The target is a CBS domain-containing protein from Lacimicrobium.

Target sequence: MLVKDMKLHLAVHYVNGSDNTQTARALMRRHRIGALLVVDSEKSPTGIITSHDLLEVDDFVCTPVSLHASSPLITVTPDDSIRRVSELMMKQHCHHLVVVSGSEVTGMLSSLDIVNFYLQAYSTE

Starting nanobody, numbered sequentially along the chain: QVKLQESGGGLVQPGESLTLSCAVSVRISDFVLLGWYRQAPGKQREMVASIFLASDINYLDSVKGRFTVSRDNTKNTVKLQMNSLKPEDTAIYYCNAGQFRNGRFEKYWGQGTQVTVSS

Backbone model:
Amino acid sequence: MLVKDMKLHLAVHYVNGSDNTQTARALMRRHRIGALLVVDSEKSPTGIITSHDLLEVDDFVCTPVSLHASSPLITVTPDDSIRRVSELMMKQHCHHLVVVSGSEVTGMLSSLDIVNFYLQAYSTE
Amino acid sequence: QVKLQESGGGLVQPGESLTLSCAVSVRISDFVLLGWYRQAPGKQREMVASIFLASDINYLDSVKGRFTVSRDNTKNTVKLQMNSLKPEDTAIYYCNAGQFRNGRFEKYWGQGTQVTVSS
């Protein structure tokens, strides 16, 4: 089974690394998502910040996203197998990856998306 | 190799308009980032306008309402329409593009085109 066989949400939300973590938390709440793409001042993708990363934050107003975001950015393609993606998440100790088709960002993939896909694929109801 | 070529710069009077064009040697539909930067003498390079993640368009605050960035995927061009030009818009304008290649984000720059707004 391949990444392209999953029904991914195509909207990828982002923050600047210089934005405070309060902004990141507000975006996660607004869009009901657990991860954001992180970009630098020139819109270059540099990493991912997750709701789990925010647990380490003491002062959301004064702490920039860049201090807690994971880097470097780890990418996969729609043609990668779900097994290979799962192994990559385990090896890199990460729960979110960016899906790139050719040179375009086409979505963000979470470990929960893999779990949900497995449950739907084996559902008899 | 990706090549970017700007055109359309020149000398204009305050209040006039210019259209900058950037020809890209490959399909621009493949780029995550397309945009324009400028650098005035003695100043740092600054982002003027960008198209990011297909549809997220951003402008420098001082050019909002006056400048419009667009792309034509058929012609592989990125354009910057500059209206109501002011002397402070005088700078070298650079086309910029970014894409993923082999899992890495790569950025490309043009050589620049001079825009001069006389006083």

None of these binders was made or tested, and all structures and binding effects described here are computed predictions.

The first mutant is F52W/D56S, in the binder's CDR2. F52 lies against the target's Y14, V39 and K43, while D56 touches Y14 and hydrogen-bonds to it. The modelled interaction gets much weaker, and the mutant has no reliable placement on the target. Tryptophan may be too large for the space that phenylalanine fills, or serine too short to keep the hydrogen bond. The starting design remains the baseline.

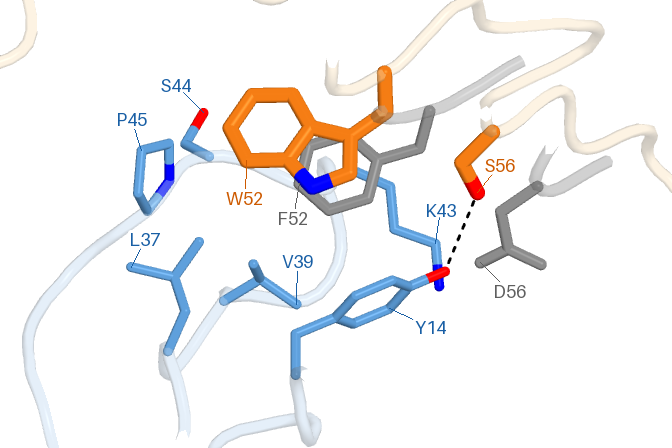
F52W/D56S near the target's Y14, V39 and K43, with old side chains in gray, new ones in orange and target residues in blue. In every panel, a dashed line is a polar contact in that particular model; some don't hold up in repeat predictions, and the text doesn't count them.

S50K/L53S/G103P changes binder residues in CDR2 and CDR3. L53 rests on the target's Y14 and V105, whereas S50 only grazes K43 and G103 only grazes T75. This combination is expected to hurt badly. The complex is too uncertain for new contacts to be read, but each mutation has a plausible cost: serine gives up a hydrophobic contact, lysine brings a positive charge near the target's K43, and proline restricts a flexible backbone.

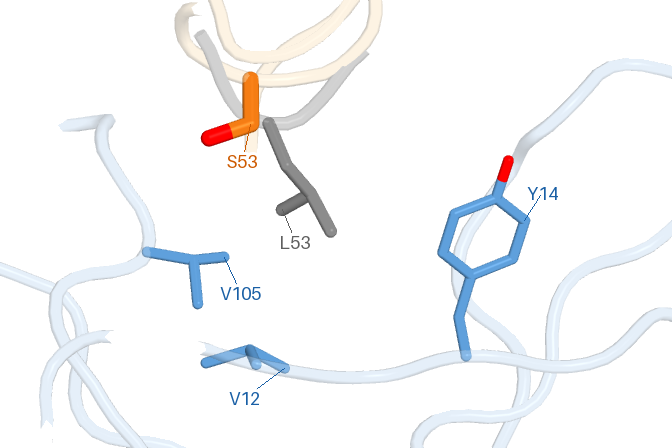
L53S, laid onto the baseline's pose, with the target's V12, Y14 and V105.

In L53M/Q99R, the binder leucine that meets the target's Y14 and V105 becomes methionine. Q99, in CDR3, which touches and hydrogen-bonds to the target's S103, becomes arginine. The modelled interaction gets stronger. M53 keeps the leucine's partners and also reaches the target's V12, while R99 finds no lasting partner. CDR1 rearranges as well: S29 takes over from D30 in bonding to the target's S103, now backbone to backbone, and V32 shifts from the target's E104 and V105 to S103. A longer, flexible hydrophobic side chain probably suits the patch beside Y14, although neither mutation is tried alone. This mutant becomes the baseline.

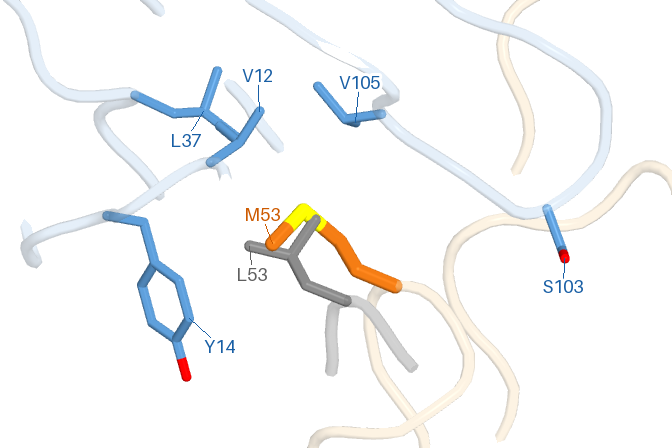
L53M beside the target's V12, Y14 and V105.

Next comes F52R/G103V/F105H. In the baseline, the binder's F52 contacts the target's Y14, V39, K43 and P45, its F105 lies on S44 and P45, and its G103 skims L73 and T75. A large loss of binding is predicted, with no dependable arrangement of the two proteins. Arginine would put a charge on a largely nonpolar surface next to the target's K43, and histidine offers P45 a smaller, more polar ring. Either could contribute, as could the valine.

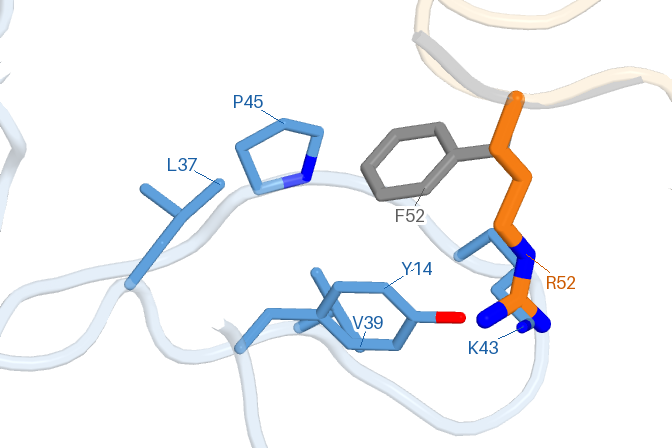
F52R, superimposed on the baseline's pose, among the target's Y14, V39, K43 and P45.

A54K/D56K/G103E introduces charged side chains into the binder. A54 sits against the target's E104, D56 hydrogen-bonds to Y14, and G103 lies at the edge of L73 and T75. The mutations are expected to hurt severely, and the model settles on no clear binding mode. A lysine near the target's E104 might look attractive, but any benefit may be outweighed by removing the aspartate that accepts a hydrogen bond from Y14.

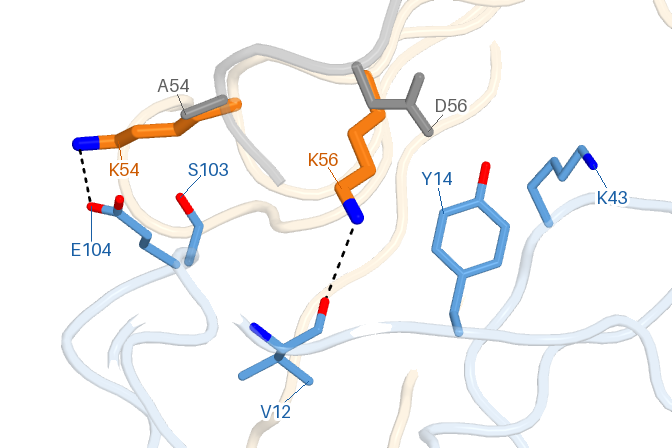
D56K and A54K with the target's Y14, K43 and E104.

S29Y/L33I is confined to the binder's CDR1. S29 makes its backbone hydrogen bond with the target's S103, and L33 leans on K43. Here the modelled interaction becomes far weaker, leaving the binder's position unresolved. Isoleucine branches closer to the backbone than leucine and may meet the lysine's aliphatic stem less well. Tyrosine could also disturb the loop, since even a backbone bond depends on the neighbouring side chains fitting.

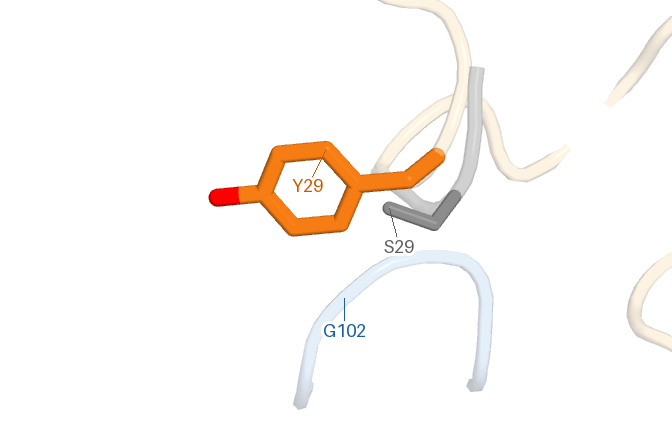
S29Y near the target's G102.

The mutant D30S/M53I/D56G alters binder residues in CDR1 and CDR2. D30 has only marginal contact with the target's G102 and S103, M53 covers V12, Y14 and V105, and D56 bonds to Y14. Predicted binding falls sharply, and no trustworthy complex emerges. The likely trouble is around the target's Y14, because glycine has no side chain to bond with it and isoleucine lacks methionine's reach.

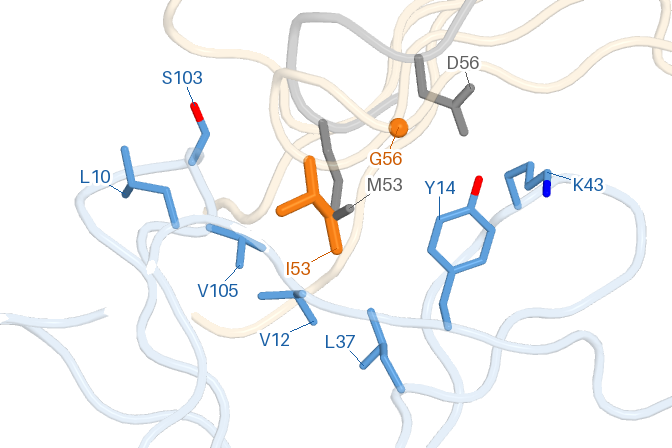
M53I and D56G around the target's V12, Y14 and V105.

With D30Y/L33Q, the binder exchanges the aspartate that brushes the target's G102 and S103, along with the leucine that rests on K43. The pair is expected to hurt greatly. Y30 makes a backbone hydrogen bond to the target's S103, but Q33 only just reaches E42 and K43. The binder's V32 moves back to the target's E104 and V105 and its R99 meets S103, while S29 loses its backbone bond and F52 loses the target's P45. One reading is that a polar side chain at 33 holds the lysine's stem poorly, though the shift in CDR1 could matter as much.

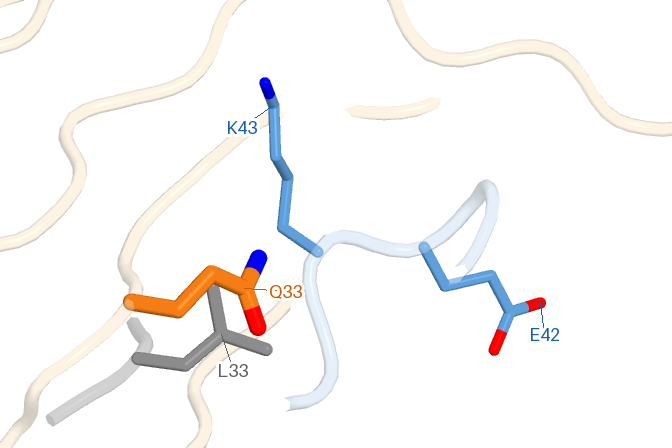
L33Q next to the target's E42 and K43.

F31L/F52V/K107V touches every CDR of the binder. F31 is peripheral to the target's G102 and S103, F52 spans Y14, V39, K43 and P45, and K107 forms a salt bridge with E42 and a hydrogen bond with S44. The modelled interaction weakens drastically, and the docking is uncertain. Valine is probably too small to replace the ring at 52, and at 107 it can make neither of lysine's polar interactions.

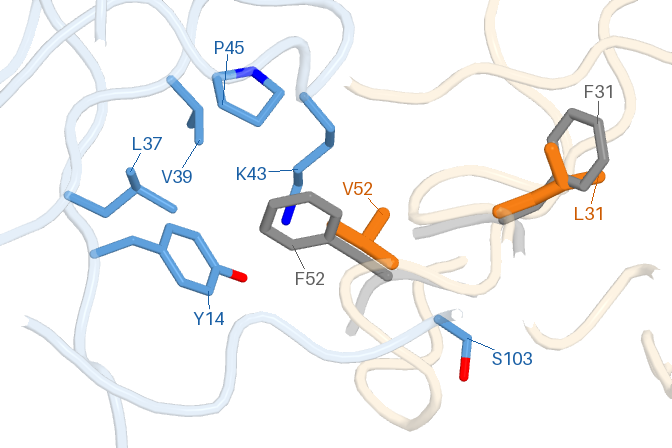
F52V and F31L, overlaid on the baseline's pose, with the target's Y14, V39, K43, P45 and S103.

S29L/V32I/L33R returns to CDR1, where the binder's S29 and V32 both engage the target's S103 and L33 meets K43. These mutations are expected to do substantial harm. Without a credible complex the cause can only be inferred, but arginine at 33 would replace a nonpolar contact with a like charge beside the target's lysine.

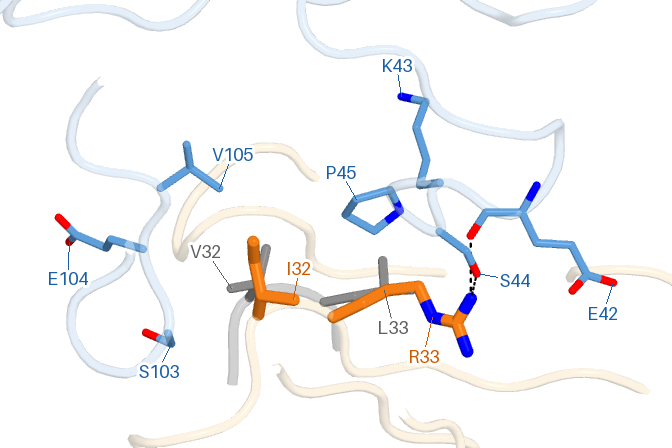
V32I and L33R with the target's E42, K43, S103, E104 and V105.

D30S/F52Y shortens the binder's D30, at the fringe of the target's G102 and S103, and adds a hydroxyl to the ring that contacts Y14, V39, K43 and P45. The modelled interaction is much weaker. Y52 hydrogen-bonds to the backbone of the target's K43 and keeps Y14 and V39, but no longer touches P45. The binder's M53 loses the target's Y14 and its S29 loses the bond to S103, although V32 gains E104, and R99 and F100 gain contact with S103. Accommodating the hydroxyl may displace the binder enough to cost more than the new bond is worth, but a role for D30S cannot be excluded.

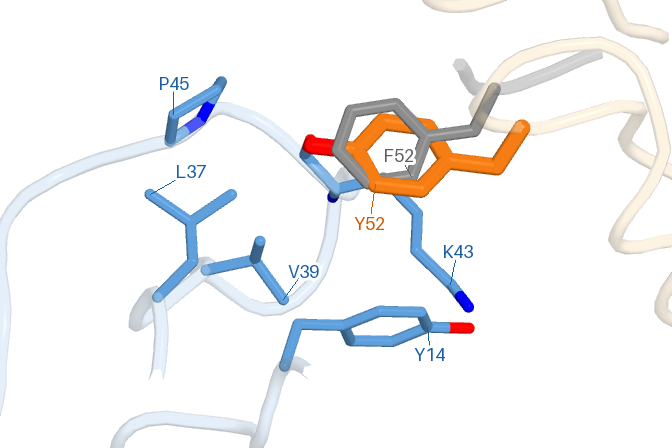
F52Y amid the target's Y14, V39, K43 and P45.

Both binder residues changed in F31L/G103Q are on the margin of the interface, F31 by the target's G102 and S103, and G103 by L73 and T75. The mutant is expected to hurt binding. Q103 gains a hydrogen bond to the target's T75, and L31 stays faintly in touch with S103. These contacts do not explain the loss, which might instead come from removing a ring that supports the shape of CDR1.

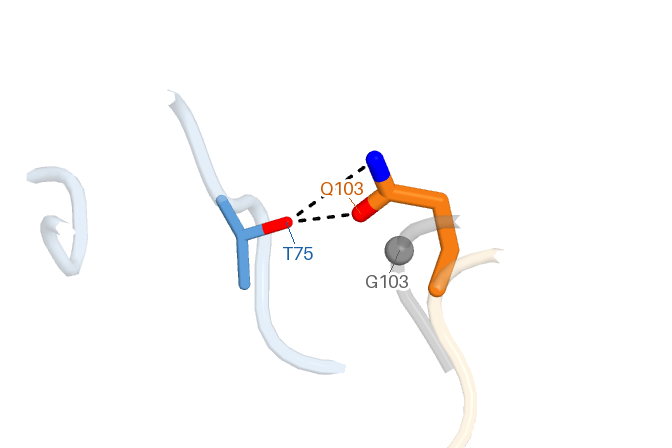
G103Q beside the target's T75.

S29N/V32A/L33V replaces the binder's S29 and V32, which contact the target's S103, and L33, which contacts K43. The modelled interaction gets far weaker, with no well-defined bound position. Alanine and valine are both smaller than the residues they replace, so CDR1 may be left with too little nonpolar surface to offer.

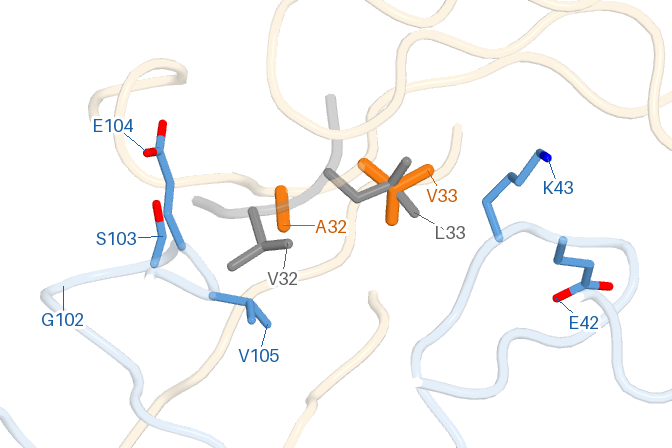
V32A and L33V facing the target's K43, S103, E104 and V105.

F105W/K107R enlarges residues in the binder's CDR3. F105 lies over the target's S44 and P45, and K107 pairs with E42 and hydrogen-bonds to S44. Together the mutations are expected to help. W105 keeps the ring contacts and adds a hydrogen bond to the target's S44. R107 also bonds to S44, and in place of the salt bridge it lies along E42 and bonds to its backbone. The gain plausibly comes from adding hydrogen-bond donors toward this polar loop while keeping an aromatic face on P45. This mutant is carried forward as the baseline, retaining L53M/Q99R.

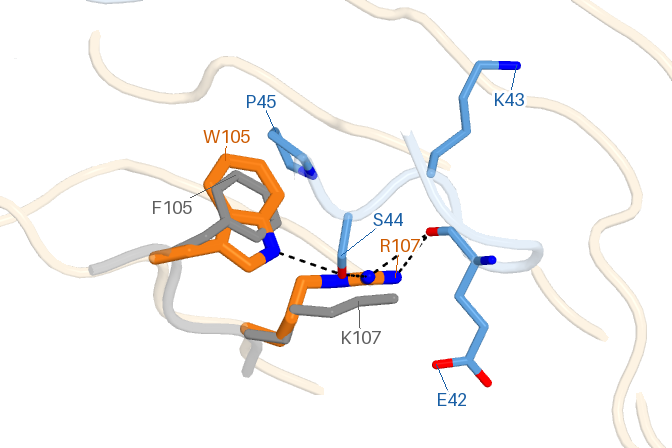
F105W/K107R against the target's E42, K43, S44 and P45.

In D30T/V32L/G103R, the binder's V32 starts out against the target's S103, while D30 is in slight contact with G102 and S103, and G103 with T75. The modelled interaction grows stronger. L32 extends across the target's S103, E104 and V105, R103 reaches the helix residue L88, and T30 stays peripheral. Leucine probably fills the space better than valine, and arginine's long stem may add useful contact. Removing a negative charge near the target's E104 could help too, though D30S and D30Y were both in weaker mutants. All three mutations enter the baseline.

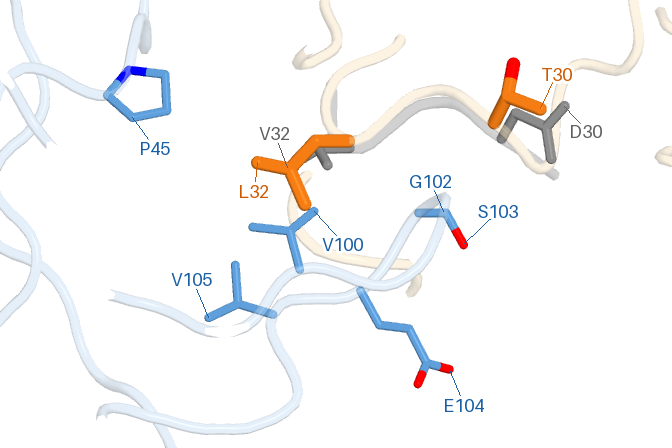
V32L and D30T near the target's G102, S103, E104 and V105.

S29F/F100Y changes the binder serine whose backbone bonds to the target's S103, and the CDR3 phenylalanine that sits among the target's P45, L73, T75 and V100. The result is expected to hurt considerably. Y100 keeps the same neighbours, and F29 retains and adds to the backbone bonding with S103, so the contacts give no explanation. A hydroxyl without a partner in a mostly hydrophobic pocket is one possible cost, and strain from a bulky residue at 29 is another.

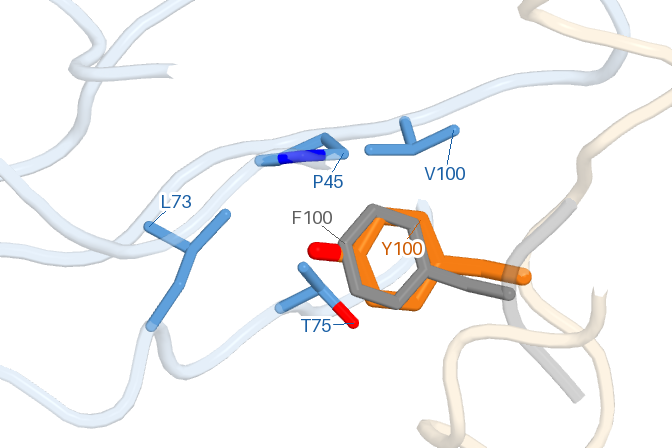
F100Y surrounded by the target's P45, L73, T75 and V100.

The best design overall is the last baseline, D30T/V32L/L53M/Q99R/G103R/F105W/K107R. Its predicted binding is much stronger than that of the starting nanobody, with moderate confidence in the modelled interface.

Final sequence: QVKLQESGGGLVQPGESLTLSCAVSVRISTFLLLGWYRQAPGKQREMVASIFMASDINYLDSVKGRFTVSRDNTKNTVKLQMNSLKPEDTAIYYCNAGRFRNRRWERYWGQGTQVTVSS

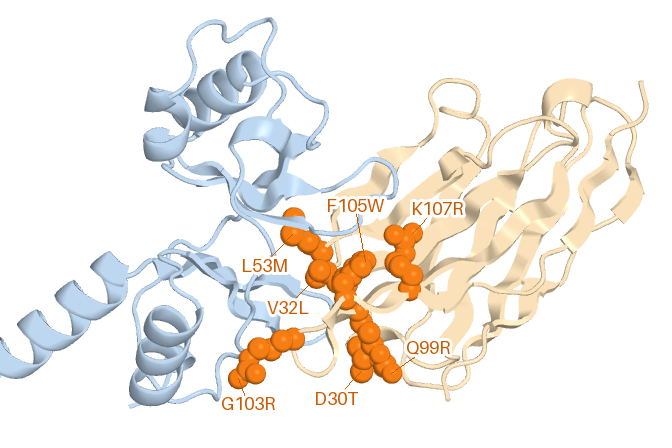
The whole final complex, with the target in pale blue, the binder in pale orange and the side chains that differ from the start as orange spheres.

The predictions favor a binder that covers the target's nonpolar patches with closely fitting side chains and places hydrogen bonds around them. Every mutant combines mutations, so preferences at single positions are inferences. Around the target's Y14, V39 and V105, the favored binder residues are phenylalanine at 52, methionine at 53 and aspartate at 56, with N58 also bonding to Y14. The pocket formed by the target's P45, L73, T75 and V100 suits the binder's F100.

Along the target's loop from E42 to P45, the models favor leucine at binder position 33 against K43, tryptophan at 105 over S44 and P45, and arginine at 107 bonding to E42 and S44. The binder's framework contributes here too, with R45 forming a salt bridge to E42, Y37 bonding to its backbone and M47 touching K43. The target's S103 is held by backbone bonds from the binder's S29 and A54, with leucine at 32 covering S103 to V105, and arginine at binder position 103 extends the interface to the target's L88.

The predictions argue against replacing the binder's S29, L33, F52 or D56, since every mutant that does so is much weaker. They also caution against shortening the hydrophobic side chains at 32 and 53, placing positive charge beside the target's K43, and adding hydroxyls to the binder's F52 or F100, even when a new hydrogen bond appears.